The target is transcription elongation factor GreA from Corynebacterium otitidis.

Target sequence: MADEPKQYITPETKEKLERELQELIDHRPVVAAEINERREEGDLKENAGYDAAREMQDQEEARIKQISEILANSTTERTAVAEGVAHVGSVVHVYYNDDKDDKETFLIGTRAAASDNKDLETYSEQSLLGAAIIGASEGETREYSAPNGRTIRVTIESAAPYDSAKAATPRGA

Starting minibinder: GAERYVRRFRDFASMQADSPEAKRIAQRYIDLLRRARPGDLGRIFREMKRRFRKAVIDLEEAARQ

This is the structural model for those sequences.
């Protein structure tokens, strides 16, 4: 029934996807009318307008299905997350292998669309990296095994719940 | 110069993944490092590490689907 875990999606991304979905749904009758108008013009063998309208319909219906699936498998709900602890819905700043120049900032959650916020990477709590740092406090170092068996060390510099309002305000960098 | 960063990147990439696909991606980034201006090497090296780590994670997620 509801046995597959849903992945975190930011409210901004959800709202964007919902808006796109509604626009596509609202566009359905426009495309259908164009298809019917082109069909009634007669010679379908050489009707590029009919072919283009059918292709647009196919593409828009595929996108509707894709967005619907994303929304069904995602949640904006976050568990209550303490400041300073990495968890689903947290933005974390980390560095790797004791090298503070090898650093990264990311959200622990799912990437719902390829065109999402280009300034904030997202990694799943089910990834090797994400799984290793769930529950880690600031200053803590965790380890995970890469697929080839090598150990990678990750140190949490900071962790805070994702905050849409603060995402527009620079934080000391 | 560039060959020091290439060696460091090759070592980094081998710690992340050994698949043929990962090696092909790593070689593409090595080629970028070799074409970089000396003043840009450090910045490009850090960016290529980030992008490679992301690519490996993306490959892992795709394999789970």
């Amino acid at each position: 029934m509801a046995d597959e875990p849903k992945q975190y999606i930011t409210p901004e991304t959800k709202e964007k996807l919902e808006r796109e979905l509604q626009e596509l749904i609202d566009h359905r009758p426009v495309v259908a009318a164009e298809i019917n108008e082109r069909r009634e013009e007669g010679d379908l063998k050489e009707n590029a307008g009919y072919d283009a309208a059918r292709e647009m319909q196919d593409q828009e219906e595929a996108r509707i299905k894709q967005i619907s699936e994303i929304l069904a498998n995602s949640t904006t709900e976050r568990t209550a997350v303490a400041e300073g602890v990495a968890h689903v819905g947290s933005v974390v700043h980390v560095y790797y292998n004791d090298d503070k120049d090898d650093k990264e900032t990311f959200l622990i959650g799912t990437r719902a669309a390829a065109s999402d916020n280009k300034d904030l990477e997202t990694y799943s709590e089910q990834s090797l990296l994400g799984a290793a740092i769930i529950g880690a406090s600031e200053g803590e170092t965790r380890e995970y095994s890469a697929p080839n068996g090598r150990t990678i060390r990750v140190t949490i510099e900071s962790a805070a719940p994702y905050d849409s309002a603060k995402a527009a305000t620079p934080r000391g960098a | 110069g560039a060959e020091r960063y290439v060696r460091r990147f090759r070592d980094f990439a081998s710690m992340q993944a050994d698949s043929p696909e990962a090696k092909r991606i790593a070689q593409r980034y090595i080629d970028l490092l070799r074409r970089a201006r000396p003043g840009d090497l450090g910045r490009i090296f850090r960016e290529m590490k980030r992008r490679f780590r992301k690519a490996v994670i993306d490959l892992e997620e795709a394999a789970r689907q």

All structures and binding effects described here come from computational prediction, not from measurement.

## Binder positions 15 and 53

Q: If threonine in place of Met15 and isoleucine in place of Arg53 were the only differences from the starting binder, would predicted binding stay the same?

A: No, it would decrease. Met15, in the binder's first helix, lies against target Arg150. Arg53, in its third helix, rests on target Tyr96 and forms salt bridges with Asp102 and Glu104, which isoleucine cannot make. The variant has no reliable pose, and either mutation could be responsible. The start remains the working design.

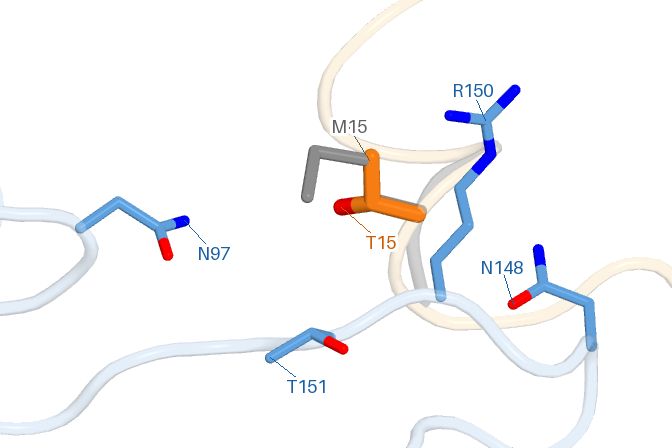
Threonine (orange) in place of Met15 (gray), overlaid on the earlier pose near target Asn148 and Arg150 (blue). These views use one predicted model apiece and draw its polar contacts as dashes; some don't hold up in repeat predictions, and the text doesn't count them.

## Position 53

Q: Is leucine in place of Arg53 predicted to gain affinity?

A: No, modelled affinity falls, and the binder's placement becomes uncertain. Leucine could still cover a tyrosine ring, but offers no charge to target Asp102 and Glu104. This acidic patch probably needs a positive partner, and Arg53 stays.

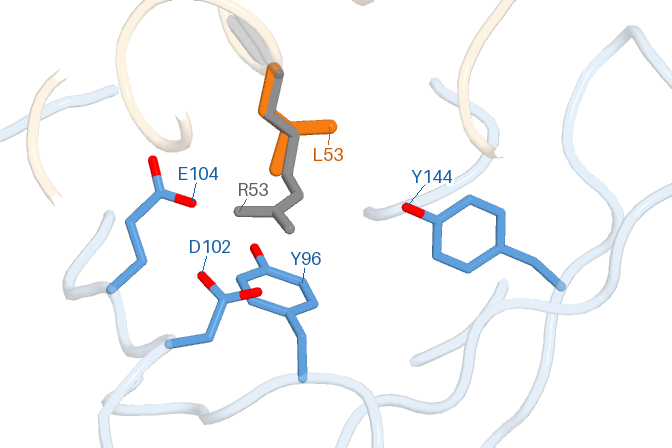
Leucine in place of Arg53, overlaid on the earlier pose near target Tyr96, Asp102 and Glu104.

## Position 54

Q: Suppose alanine stands in place of Lys54. Is the design expected to bind more poorly?

A: Yes, poorer binding is predicted, with no dependable pose. This third-helix lysine sits near the like charge of target Arg111, but also lies against Glu121 and Tyr123. That packing apparently outweighs any repulsion, so lysine is retained.

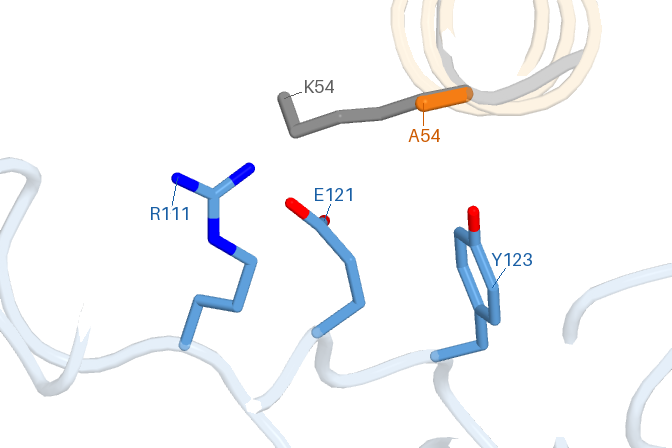
Alanine in place of Lys54, overlaid on the earlier pose near target Arg111, Glu121 and Tyr123.

## Position 17

Q: If we put serine in place of Ala17, do we lose predicted affinity?

A: No, we gain it. Either residue, in the loop after the first helix, only grazes target Asn148. Elsewhere, binder Lys54 gains a salt bridge with target Glu121, and binder Glu60 settles against target Pro147, so the benefit may be indirect. Ser17 joins the working design.

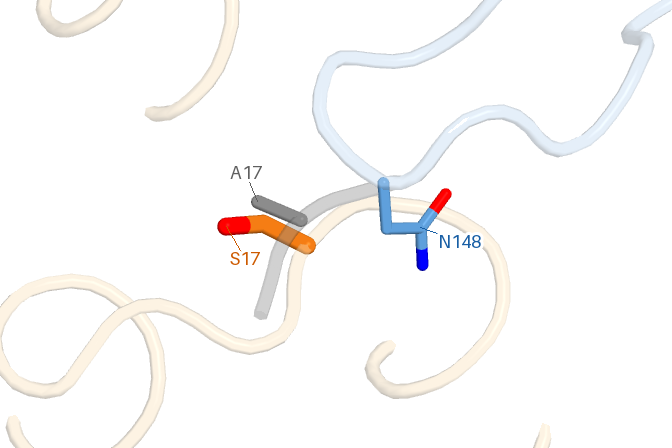
Serine in place of Ala17 beside target Asn148.

## Position 50

Q: If tryptophan in place of Arg50 were the only change to the working design, would computed binding hold steady?

A: No, it would drop sharply, with no trustworthy pose. Arg50, in the third helix, only brushes target Lys103, Glu104 and Tyr123, so its contacts hardly explain the size of the loss. A bulky, neutral ring may suit this charged surface poorly. Arg50 stays.

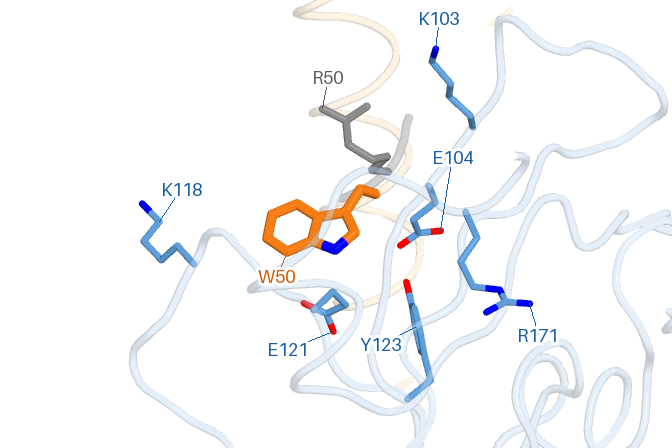
Tryptophan in place of Arg50 near target Lys103, Glu104 and Tyr123.

## Positions 14 and 53

Q: Do aspartate in place of Ser14 and leucine in place of Arg53 improve predicted affinity?

A: No, they greatly reduce it, and the model cannot place the binder reliably. Ser14, in the first helix, hydrogen-bonds through its backbone to target Asn148. Leucine again removes the charge facing target Asp102 and Glu104. It was unfavorable alone on the earlier design, while aspartate's share is unknown. Neither is kept.

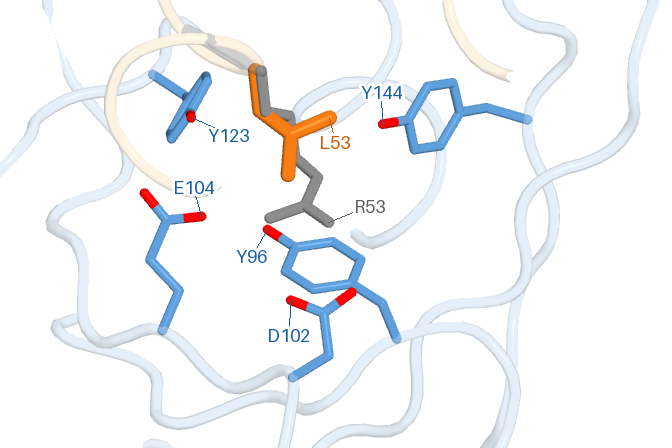
Leucine in place of Arg53, overlaid on the earlier pose near target Tyr96, Asp102 and Glu104.

## Position 50 again

Q: With glutamate in place of Arg50, would the model predict a poorer binder?

A: Yes, a much poorer one, of uncertain placement. Glutamate brings a negative charge toward target Glu104. Since tryptophan also fares badly, losing arginine may matter more than what replaces it. The working design is unchanged.

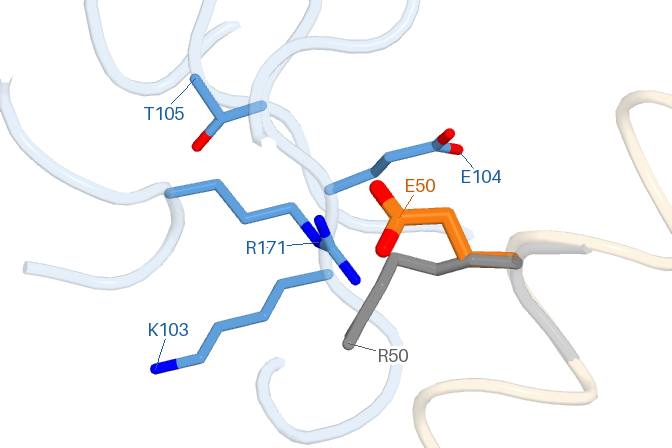
Glutamate in place of Arg50, overlaid on the earlier pose near target Lys103 and Glu104.

## Position 47

Q: If we use isoleucine in place of Glu47, does modelled affinity suffer?

A: Yes, it falls. Neither residue at this third-helix position keeps a consistent contact with the target, so the interface offers no explanation. Glu47 is retained.

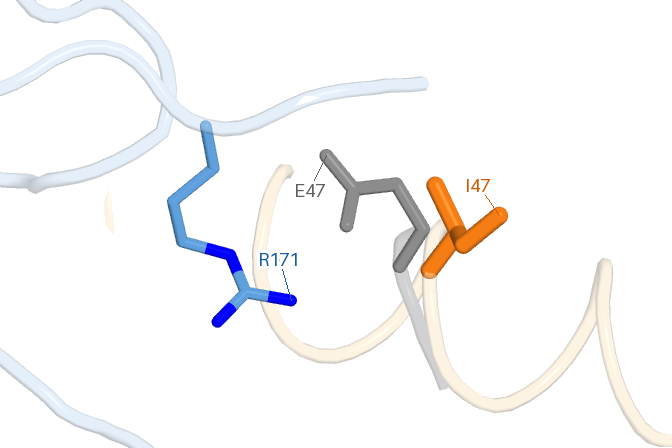
Isoleucine in place of Glu47, with target Arg171.

## Positions 50 and 64

Q: If lysine in place of Arg50 and valine in place of Arg64 were the only differences, would predicted binding be unchanged?

A: No, it would decrease greatly, leaving the pose in doubt. Lysine preserves the charge at position 50 but lacks arginine's broad hydrogen-bonding tip. Arg64, at the end of the third helix, hydrogen-bonds to the backbone of target Gln126, which a valine side chain cannot do. The effects cannot be separated, and both arginines stay.

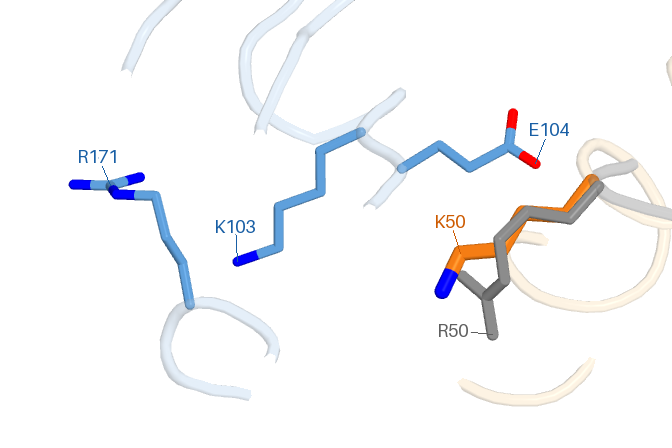
Lysine in place of Arg50 near target Lys103 and Glu104.

## Positions 16 and 57

Q: Are threonine in place of Gln16 and threonine in place of Ile57 expected to raise affinity?

A: No, predicted affinity drops steeply, and no convincing pose emerges. Gln16, in the first helix, skims target Tyr144, Ala146, Pro147, Asn148 and Ile152. Ile57, in the third, nestles against target Tyr123 and Leu129. A smaller, polar residue plausibly suits that hydrophobic patch poorly, though neither mutation is tested alone. Both are set aside.

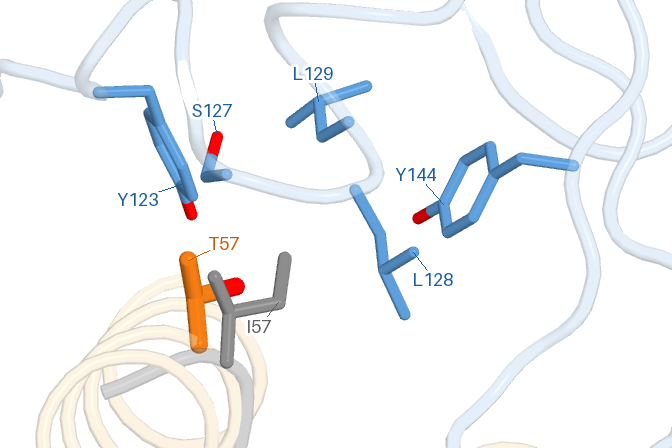
Threonine in place of Ile57 near target Tyr123, Leu129 and Tyr144.

## Positions 16 and 60

Q: Suppose we have leucine in place of Gln16 and aspartate in place of Glu60. Is predicted binding poorer?

A: No, it is better. Leu16 makes hydrophobic contact with target Ile152, while the shorter Asp60, in the third helix, keeps glutamate's contacts with target Leu128 and Pro147. Binder Met15 trades its packing on target Arg150 for a backbone hydrogen bond to Asn148, and binder Glu61 comes to rest on target Ser127. Both mutations enter the working design, their separate contributions unresolved.

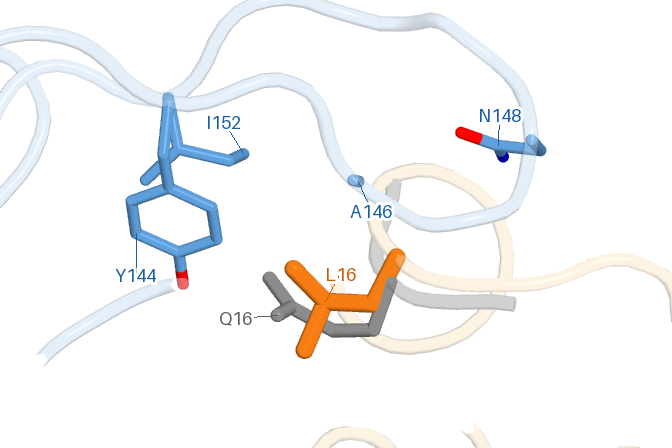
Leucine in place of Gln16 near target Tyr144, Ala146, Asn148 and Ile152.

## Positions 16 and 61

Q: If we put phenylalanine in place of Leu16 and arginine in place of Glu61, do we lose computed affinity?

A: Yes, a great deal, along with any reliable pose. Phenylalanine may crowd the spot beside target Ile152. Arginine reverses the charge of Glu61, a third-helix residue that hydrogen-bonds to target Ser124 and lies against Ser127. Either could be at fault, and neither is adopted.

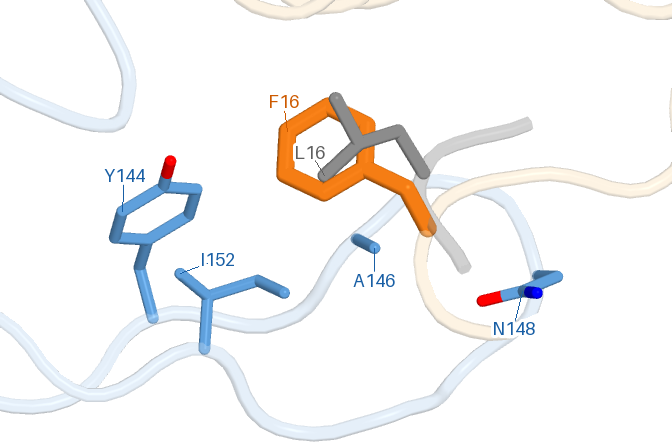
Phenylalanine in place of Leu16 near target Tyr144 and Ile152.

## Positions 22 and 52

Q: If threonine in place of Ala22 and tyrosine in place of Phe52 were the only changes, would modelled binding remain the same?

A: No, it would increase. Neither position, in the second and third helices respectively, touches the target consistently before or after. The contacts leave the gain unexplained, though an effect on the binder's own fold is possible. Both mutations carry forward.

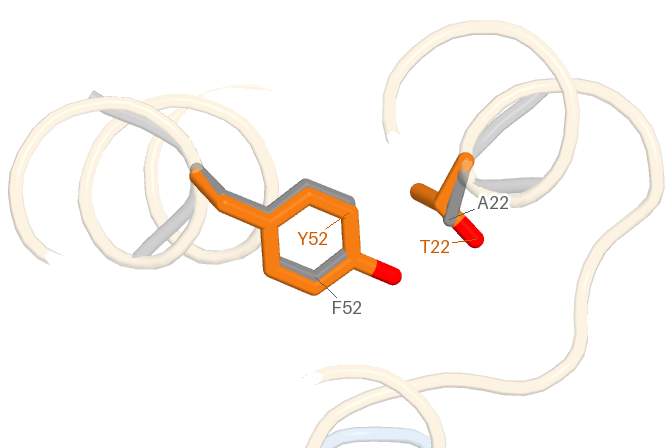
Threonine in place of Ala22 and tyrosine in place of Phe52, with no target residue close enough to draw.

## Positions 54 and 61

Q: Do proline in place of Lys54 and aspartate in place of Glu61 bring a predicted gain in affinity?

A: No, they bring a large loss and an uncertain pose. Lys54 now lies against target Tyr123, pairs with Glu121 and hydrogen-bonds to the backbone of Thr122. Proline lacks that reach and charge, and tends to break helices. The shorter aspartate might also miss target Ser124. Neither is kept.

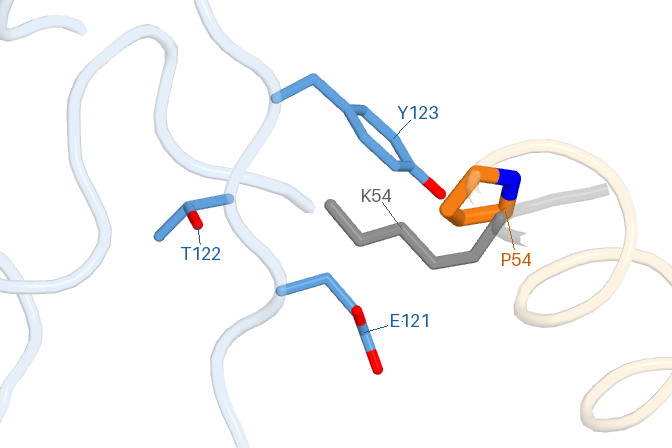
Proline in place of Lys54 near target Glu121, Thr122 and Tyr123.

## Positions 60 and 61

Q: Suppose glutamate stands in place of Asp60 and arginine in place of Glu61. Is the binder predicted to be poorer?

A: Yes, far poorer. Position 60 still meets target Leu128 and Pro147. Arg61 stays against target Ser127 but hydrogen-bonds to Gln126 instead of Ser124, while binder Arg64 loses its bond to the Gln126 backbone. The two arginines may compete, although the longer Glu60 could also contribute. Asp60 and Glu61 stay.

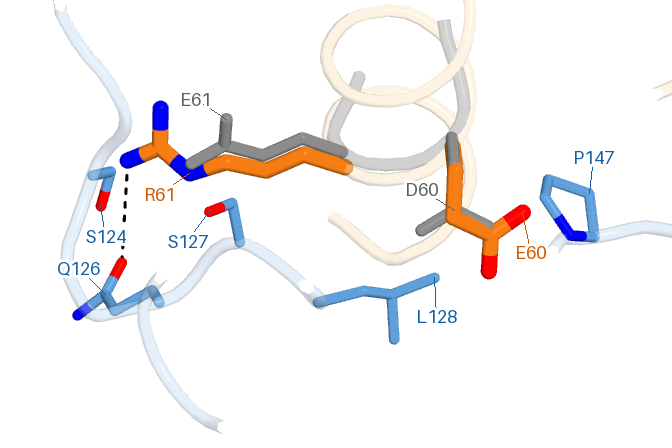
Arginine in place of Glu61 and glutamate in place of Asp60, near target Ser124, Gln126, Ser127, Leu128 and Pro147.

## Position 16

Q: If we put glutamine in place of Leu16, do we lose predicted affinity?

A: No, we gain it, and glutamine is kept. It gives up leucine's packing on target Ile152 for its former light contacts, and binder Met15 loses its backbone bond to target Asn148. However, binder Asp18 now rests on Asn148, and binder Arg53 regains a salt bridge with target Glu104. This suggests that the earlier paired gain came from Asp60, although the design has changed in between.

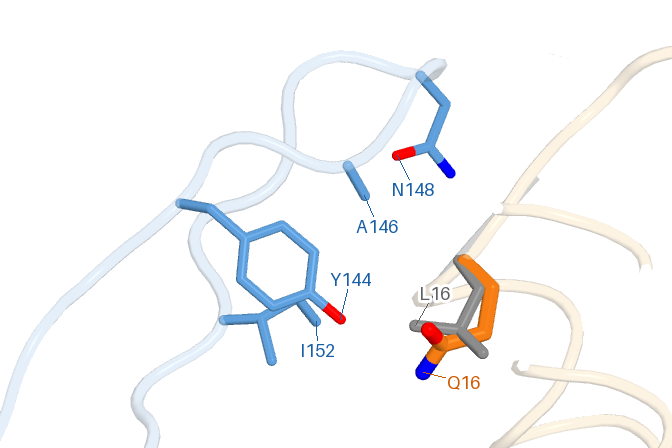
Glutamine in place of Leu16 near target Tyr144, Ala146, Asn148 and Ile152.

## What the predictions favor

This last variant is the best overall, with a confidently modelled interface and far better predicted binding than the start. It carries the mutations to Ser17, Thr22, Tyr52 and Asp60.

Final sequence: GAERYVRRFRDFASMQSDSPETKRIAQRYIDLLRRARPGDLGRIFREMKRRYRKAVIDLDEAARQ

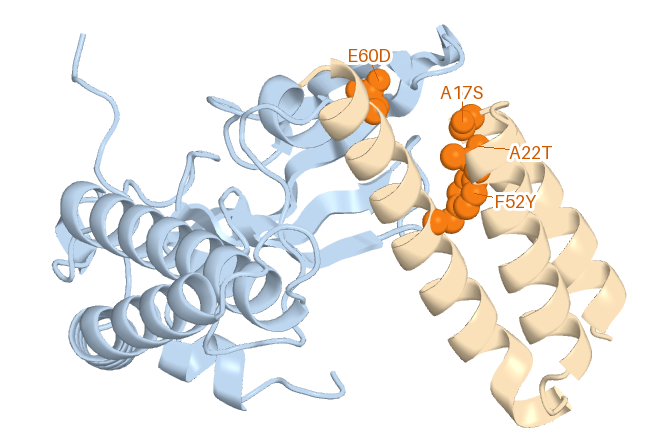
The final complex, with the target pale blue, the binder pale orange and side chains that differ from the start shown as orange spheres.

The predictions favor a third helix that presents long, positive side chains to the target's acidic residues. Binder Lys49 pairs with target Asp102, Arg53 with Asp102 and Glu104, and Lys54 with Glu121, while Arg50 lies against Glu104. Single mutations support keeping positions 50, 53 and 54 as they are.

Farther along, the modelled interface uses hydrophobic side chains, with binder Val56 on target Pro147 and Ile57 on Tyr123, Leu129 and Tyr144. A short Asp60 fits against target Leu128 and Pro147, and binder Glu61 and Arg64 supply hydrogen bonds to target Ser124 and the Gln126 backbone. From the first helix and its loop, binder Ser14 and Asp18 meet target Asn148, Met15 lies against Arg150, and glutamine is preferred to leucine at position 16.

The predictions argue against removing positive charge at binder positions 50, 53 and 54, or putting isoleucine at 47. They also discourage a polar residue at 57 and replacing Glu61 or Arg64, though that evidence comes only from paired mutations.